The starting design was a nanobody (VHH) modelled against a bacterial antitoxin of the HicB family.

Target sequence: MKRSELKVKAARYTKIVEWSDEDGCFVGSAPPLIGECCHGKDEAKVYAALCRIVEEWIEILERDGSKLPEPLAGKKFSGKFVLRVEPALHRRLAAKALAAGESLNSFCVKTLCKA

Starting nanobody: AVQLQASGGGFVQPGGSLRLSCAASGFDSDFYVIGWFRQAPGKEREFVSAINLPDGSTYYADSVKGRFTISRDNSKNTVYLQMNSLRAEDTATYYCARAYQIPIRLRYYEESYFVWGQGTQVTVSS

A model of the two together, with the target as the first chain:
């Protein structure tokens, strides 16, 4: 793959560098392409490392014949998905929703918003 | 693709020593972590040790601290695992693997490593 094509593909992935209280440093990732893959005390150096890693990772995936994950930026979400739960949990949620005077969906949405 | 080659396994008596080598072909880069993992028959693969190539920082599983030493030979692009005071419990197939500069807390998990070498057998027995 030509370097210019690689840089264009890499640009499509949002690169995240953020402070991690747990690690006491900055951590870099580029979901959904690659998770936490670099860290350090110097935010700018972490970003530079992340850029190199994203390019290398794309090259590795393509050489191995793997399909690149679609970038999340610009992806549309309908607001609908299927959640499959154990029957006992389903019953418990239904009972709680009834006790609260709400539909099951409304009760679950309120609960998930606190997540 | 980058290839790793683990070697140096063998048979040794309890209390003995072995040195494993992990050589990387096709690259000379200092932004990786090299880790050693091991798997005994019937058990899950477990973390042994890791070295952060840029700064030489080293990490060890509690079970091997004080007995195993991980090191790097920059001139040969080789990482070594010196295993001293070997015990029967150290019997396993040993694998080396490569990751990016992942946070320290993730270095203990095999899922964080994306290139693996073939294993080398270490057997500690009387």
């Amino acid at each position: 793959m030509k370097r210019s094509e690689l840089k264009v593909k890499a640009a499509r992935y949002t690169k995240i560098v953020e402070w991690s209280d747990e690690d006491g440093c900055f951590v870099g990732s580029a979901p959904p392409l690659i998770g936490e893959c670099c860290h350090g005390k110097d935010e700018a150096k972490v970003y530079a490392a992340l850029c190199r890693i994203v390019e290398e990772w794309i090259e590795i995936l393509e050489r191995d014949g793997s399909k690149l994950p679609e970038p999340l930026a610009g992806k549309k979400f309908s607001g609908k998905f299927v959640l499959r739960v154990e029957p006992a949990l389903h019953r418990r949620l239904a009972a709680k929703a009834l006790a609260a005077g709400e539909s099951l969906n409304s009760f679950c949405v309120k609960t998930l918003c606190k997540a | 693709a980058v290839q790793l080659q683990a070697s140096g396994g063998g048979f040794v008596q309890p209390g003995g020593s072995l040195r494993l080598s992990c050589a990387a072909s096709g690259f000379d880069s200092d932004f990786y972590v090299i880790g050693w993992f091991r798997q005994a028959p019937g058990k899950e693969r477990e973390f042994v040790s890791a070295i952060n190539l840029p700064d030489g920082s080293t990490y060890y599983a509690d079970s091997v601290k004080g007995r195993f030493t991980i090191s790097r030979d920059n001139s040969k692009n080789t990482v070594y695992l010196q295993m001293n005071s070997l015990r029967a419990e150290d019997t396993a197939t040993y694998y080396c693997a490569r990751a990016y500069q992942i946070p320290i807390r993730l270095r203990y998990y095999e899922e964080s490593y994306f290139v693996w070498g073939q294993g080398t057998q270490v057997t500690v027995s009387s």

Residues are numbered sequentially along each chain, without an antibody numbering scheme. All structures, and every gain or loss in binding, were computed predictions that no experiment checked.

The nanobody sat mainly on its third binding loop, CDR3. Its Gln101 and Ile102 lay along the target strand from Cys37 to His39, while its Tyr100 reached between that strand and a target helix bearing Ile53, Glu56 and Trp57. Further along CDR3, Pro103, Arg105 and Leu106 gathered around target Glu36, and Phe114 rested on the helix. Phe31 and Tyr32, in the nanobody's first loop (CDR1), met the same helix. Each step mutated the best design so far, called the incumbent, and was judged against it.

## Step 1: Pro103Arg/Phe114Val

The CDR3 pair Pro103Arg/Phe114Val was predicted to be damaging. The proline had rested against target Val27 and Glu36, and the phenylalanine against target Trp57 and Ile60. The variant could not be placed reliably on the target. Either mutation might have disturbed the packing, and their effects could not be separated.

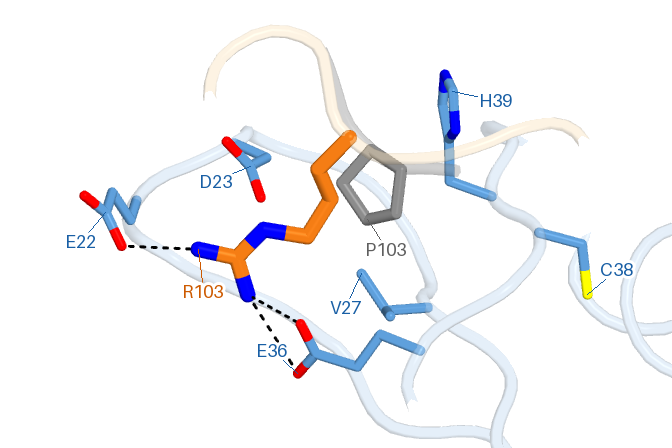
Pro103Arg near target Val27, Glu36 and His39, with the old side chain in gray, the new one in orange and target residues in blue. These views use one predicted model apiece and draw its polar contacts as dashes; the text counts only contacts that most of the models share.

## Step 2: Tyr100Asn/Arg105Phe

Tyr100Asn/Arg105Phe, also in CDR3, was predicted to be severely damaging. The tyrosine had contacted target Ile34, Cys37, Ile53 and Trp57 and hydrogen-bonded to Glu56. The arginine had formed salt bridges with target Glu22, Asp23 and Glu36. No dependable complex emerged, plausibly because a large ring and a complementary charge were removed together.

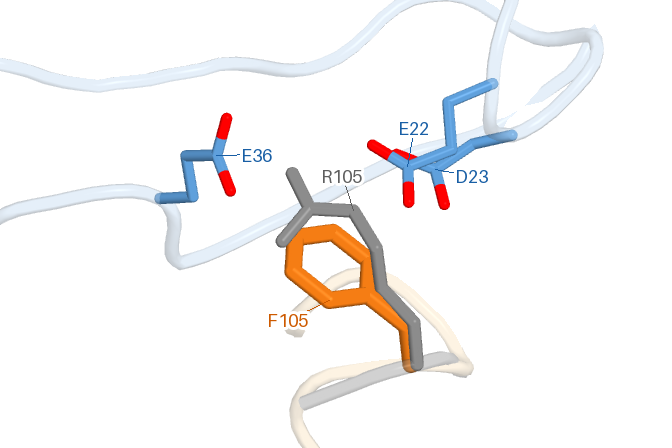
Arg105Phe beside target Glu22, Asp23 and Glu36, with the variant superimposed on the incumbent's pose.

## Step 3: Phe31Tyr

In CDR1, the prediction for Phe31Tyr was a damaging one. The phenylalanine had lain against Arg52 and Ile53 of the target helix, and the variant's position was uncertain. Tyrosine adds only a hydroxyl, so the site may have been poorly suited to extra length or polarity.

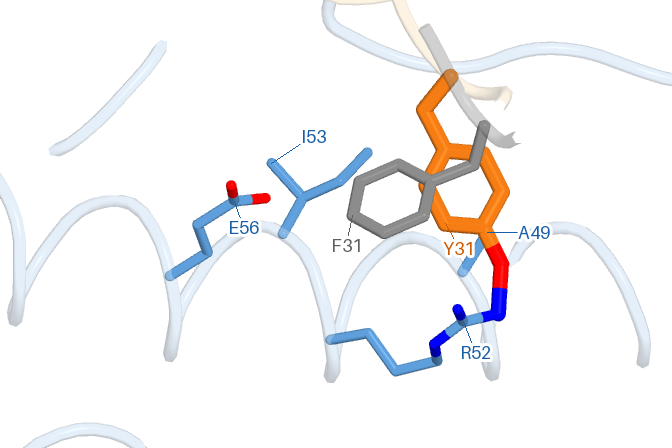
Phe31Tyr with target Ala49, Arg52, Ile53 and Glu56.

## Step 4: Ile102Gly

Ile102Gly was predicted to be tolerated, with no net change, and the incumbent stayed. This CDR3 position lost its packing against target Cys37 but kept its backbone hydrogen bond to His39. Elsewhere, binder Arg105 stopped packing against target Glu22 and Asp23. These losses may have been offset by a new salt bridge from binder Asp30 to target Arg52 and new packing of binder Gln101 against target His39.

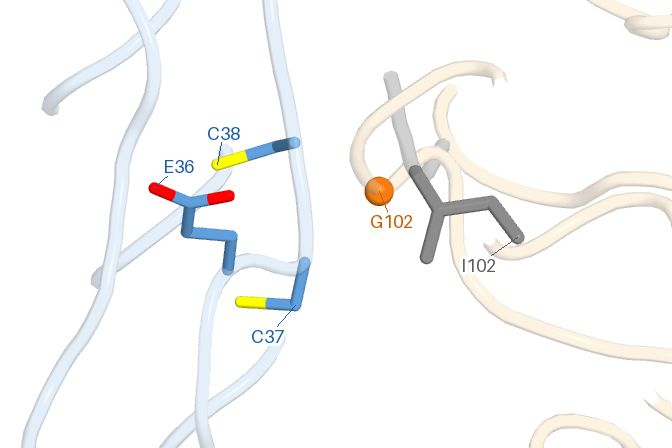
Ile102Gly alongside target Glu36, Cys37 and Cys38.

## Step 5: Leu106Val

Shortening a CDR3 side chain with Leu106Val was predicted to be damaging. The leucine had leaned on target Glu36, and the variant gave no trustworthy binding geometry. Valine is also hydrophobic, but it branches nearer the backbone and may have lacked the reach for this contact.

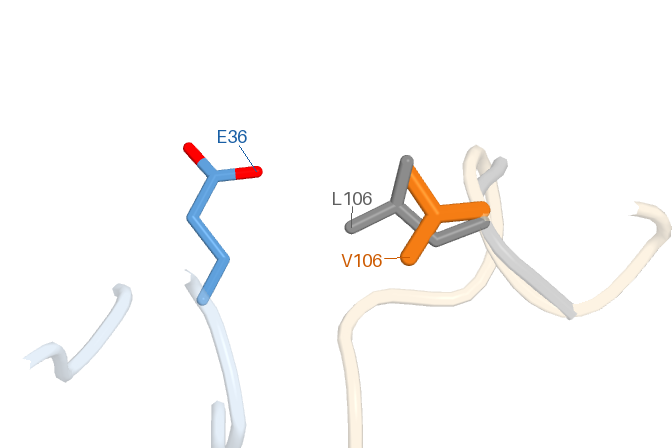
Leu106Val near target Glu36, with the variant overlaid on the incumbent's pose.

## Step 6: Tyr100Pro

Tyr100Pro was predicted to be highly damaging. The tyrosine had spanned the target's strand and helix, covering hydrophobic residues and hydrogen-bonding to Glu56. Without it, the nanobody found no well-defined position. Proline offers neither the aromatic surface nor the hydroxyl, and it may also have distorted the CDR3 backbone.

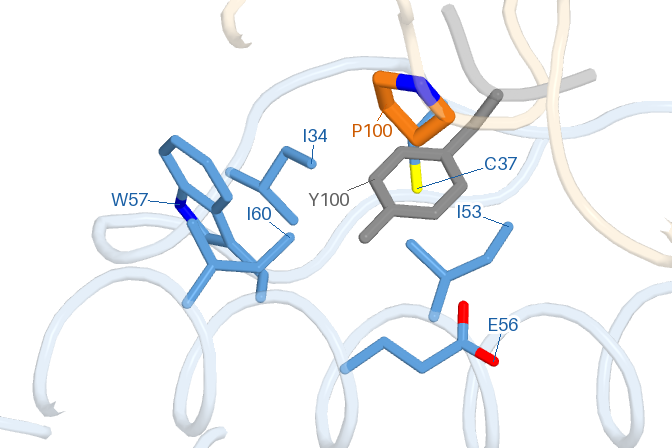
Tyr100Pro among target Ile34, Cys37, Ile53, Glu56 and Trp57.

## Step 7: Arg98Tyr/Ile102Leu

Together, the CDR3 mutations Arg98Tyr/Ile102Leu were predicted to be damaging. The arginine had only grazed target Ile60, while the isoleucine had met target Cys37 and His39. The new contacts could not be established, and the old ones did not reveal which mutation was responsible.

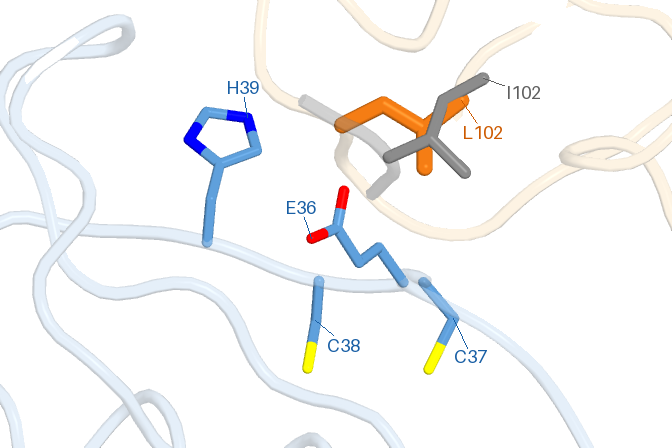
Ile102Leu beside target Glu36, Cys37, Cys38 and His39.

## Step 8: Pro103His

A strongly damaging effect was predicted for Pro103His. The compact proline had fitted against target Val27 and Glu36, whereas the variant had no reliable fit. Histidine may have crowded this spot, and it also removed proline's restraint on the CDR3 backbone.

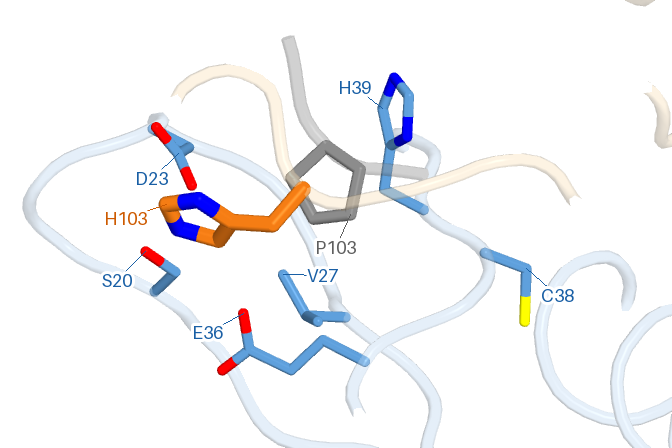
Pro103His with target Asp23, Val27, Glu36 and His39.

## Step 9: Pro103Thr

Pro103Thr, at the same position, was predicted to be damaging, though less so than histidine. Whether the contacts with target Val27 and Glu36 survived was unclear, because the complex was again uncertain. Since even a small replacement fared poorly, proline's shape or rigidity probably mattered as well as its size.

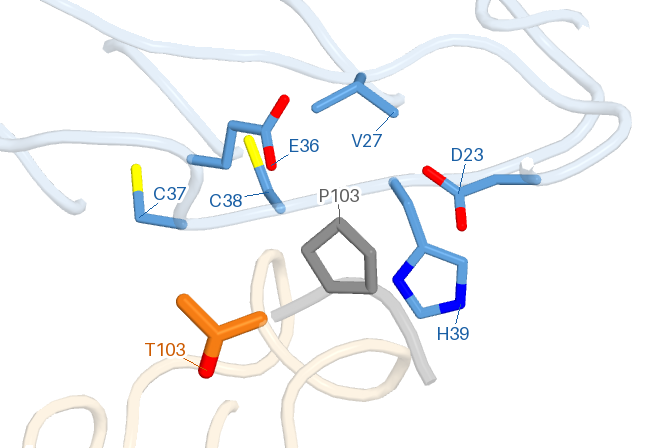
Pro103Thr near target Asp23, Val27 and Glu36, with the variant placed on the incumbent's pose.

## Step 10: Phe31Ile

Phe31Ile was predicted to be advantageous, and the variant became the incumbent. Isoleucine kept the contact with target Ile53 and gave up that with Arg52, which now formed a salt bridge with binder Asp30. Taken with the tyrosine result, this suggested that a smaller aliphatic side chain suited the helix and left room for the neighbouring charges to pair.

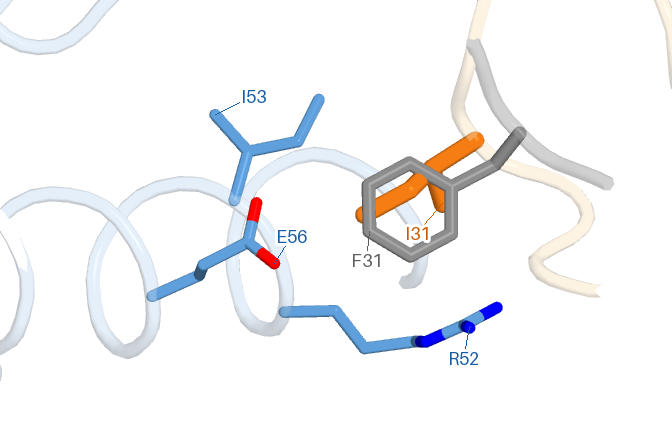
Phe31Ile facing target Arg52, Ile53 and Glu56.

## Step 11: Tyr32Ser/Ile102Val

Tyr32Ser/Ile102Val, spanning CDR1 and CDR3, was predicted to be strongly advantageous, and both mutations were carried forward. The tyrosine had packed against and hydrogen-bonded to target Glu56, whereas serine made no persistent contact. Valine kept the backbone hydrogen bond to target His39 but lost the packing against Cys37.

Target Glu56 gained other partners, forming a salt bridge with binder Arg98 and touching binder Ile31. Removing the ring may have let a charged partner reach the glutamate, although neither mutation was tested alone and the credit belonged to the pair.

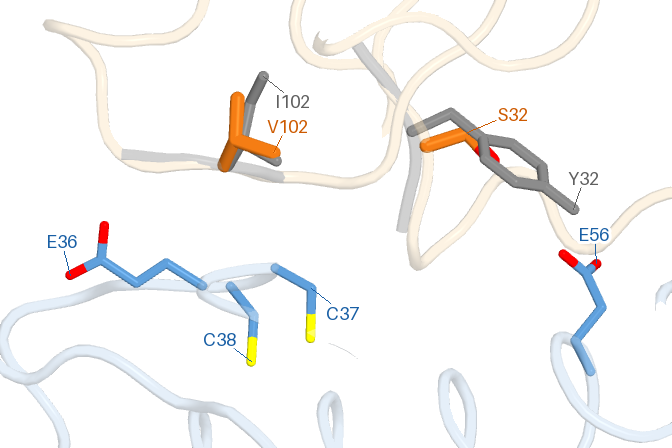
Tyr32Ser/Ile102Val with target Glu36, Cys37, Cys38 and Glu56.

## Step 12: Val102Gly

In this new background, Val102Gly was predicted to be damaging. Glycine retained the hydrogen bond to target His39 and added a main-chain bond to Cys37, so the contacts did not explain the result. Glycine had been tolerated here in step 4, suggesting that the cost of its flexibility depended on the residue it replaced and on the surrounding interface.

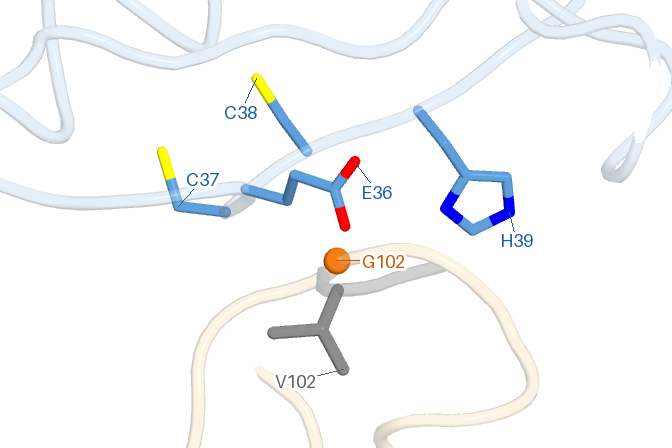
Val102Gly along target Glu36, Cys37, Cys38 and His39.

## Step 13: Gln101Pro

The CDR3 mutation Gln101Pro was predicted to be advantageous and joined the incumbent. The glutamine had paired its backbone with those of target Cys37 and His39 and had lain against Cys38. Proline kept only a backbone hydrogen bond to target His39, while binder Val102 gained packing against target Cys37. Proline may have held the loop in a shape suited to binding, compensating for the lost bonds.

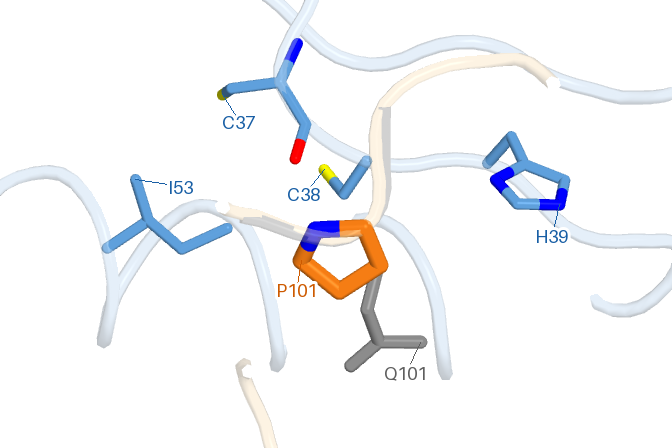
Gln101Pro beside target Cys37, Cys38, His39 and Ile53.

## Step 14: Leu106His

For Leu106His, the predicted effect was severely damaging. The leucine had still rested on target Glu36, and the variant could not be positioned with confidence. Although histidine can hydrogen-bond to glutamate, this result and the earlier valine suggested that the site favored a nonpolar side chain of leucine's length and shape.

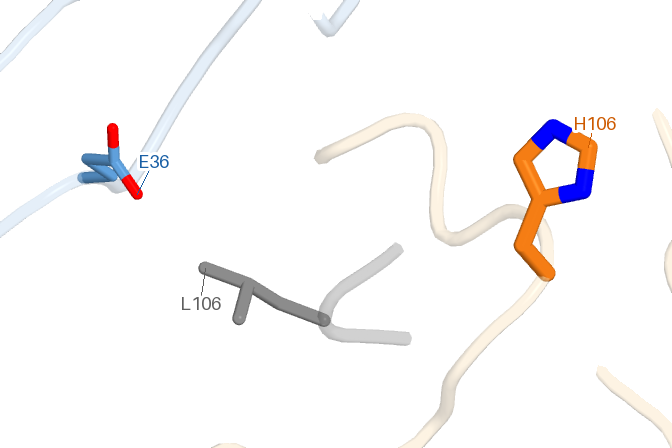
Leu106His near target Glu36, with the variant superimposed on the incumbent's pose.

## Step 15: Phe114Asn

Near the end of CDR3, Phe114Asn was predicted to be damaging. Both side chains touched target Trp57, so the contact itself survived. A small polar amide probably made a poorer partner for the tryptophan than a broad hydrophobic ring.

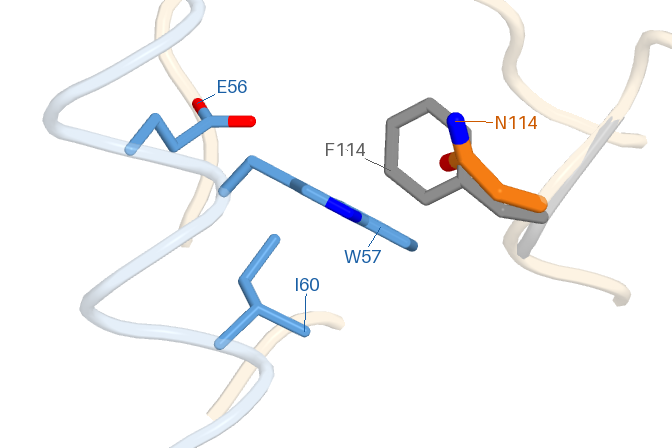
Phe114Asn with target Glu56, Trp57 and Ile60.

## Step 16: Asp28Ser

Asp28Ser in CDR1 was predicted to be tolerated but neutral, and it was not retained. The aspartate's salt bridge with target Arg52 became a hydrogen bond, and binder Asp30 no longer packed against that arginine. An uncharged polar partner apparently sufficed at this position.

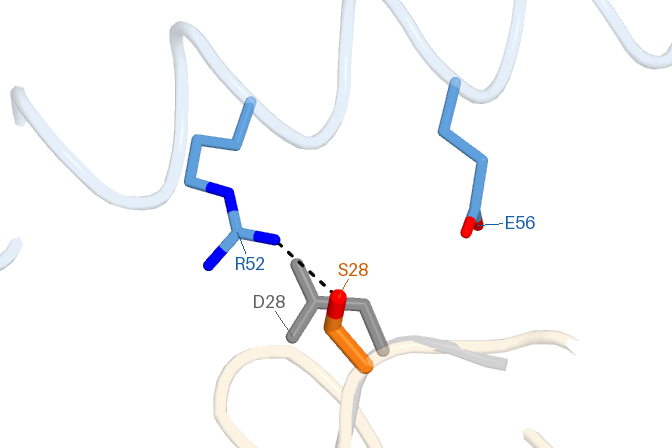
Asp28Ser near target Arg52 and Glu56.

## Step 17: Pro101Leu

Pro101Leu was predicted to be tolerated, leaving the incumbent in place. Leucine kept the hydrogen bond to target His39 and restored both the backbone pairing with Cys37 and His39 and the packing against Cys38. Binder Val102, however, lost its contact with target Cys37. The two arrangements appeared about equally favorable, so proline's rigidity could not be the whole explanation for step 13. The nonpolar character shared by proline and leucine may have contributed.

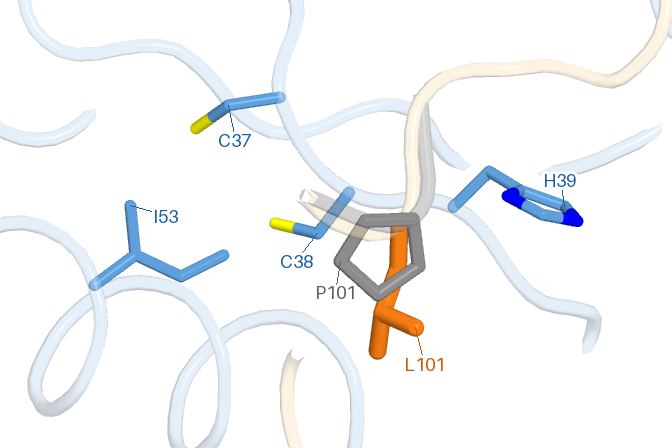
Pro101Leu alongside target Cys37, Cys38, His39 and Ile53.

## The resulting design

The best design of the series carried Phe31Ile/Tyr32Ser/Gln101Pro/Ile102Val. It was predicted to bind far better than the start, and its interface was modelled with confidence.

Final nanobody: AVQLQASGGGFVQPGGSLRLSCAASGFDSDISVIGWFRQAPGKEREFVSAINLPDGSTYYADSVKGRFTISRDNSKNTVYLQMNSLRAEDTATYYCARAYPVPIRLRYYEESYFVWGQGTQVTVSS

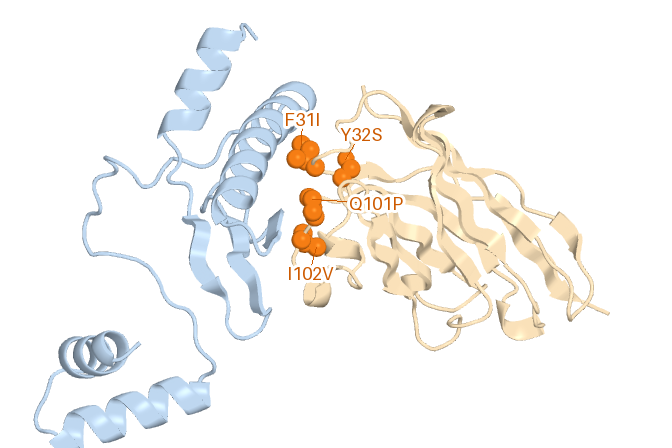
The final complex, with the target in pale blue, the nanobody in pale orange and the side chains that differ from the start as orange spheres.

The predictions favored a binder anchored by CDR3. Its Tyr100 supplied an aromatic ring across the target's strand and helix, with a hydrogen bond to Glu56. Its compact Pro103 fitted against target Asp23, Val27 and Glu36, its Leu106 gave nonpolar reach to target Glu36, and its Phe114 offered a hydrophobic ring to target Trp57. Binder Arg105 matched the acidic patch of target Glu22, Asp23 and Glu36, although its contribution was never isolated.

Around that core, the predictions favored modest nonpolar side chains on the binder: isoleucine at 31, proline or leucine at 101, and valine at 102 together with a small serine at 32. The target helix's charges were met by opposite ones, Glu56 by binder Arg98 and Arg52 by binder Asp30 and Asp28, though serine served about as well at 28. The binder changes to avoid were tyrosine at 31, loss of the aromatic ring at 100 or 114, replacement of Pro103, a shorter or polar residue at 106, and glycine in place of Val102.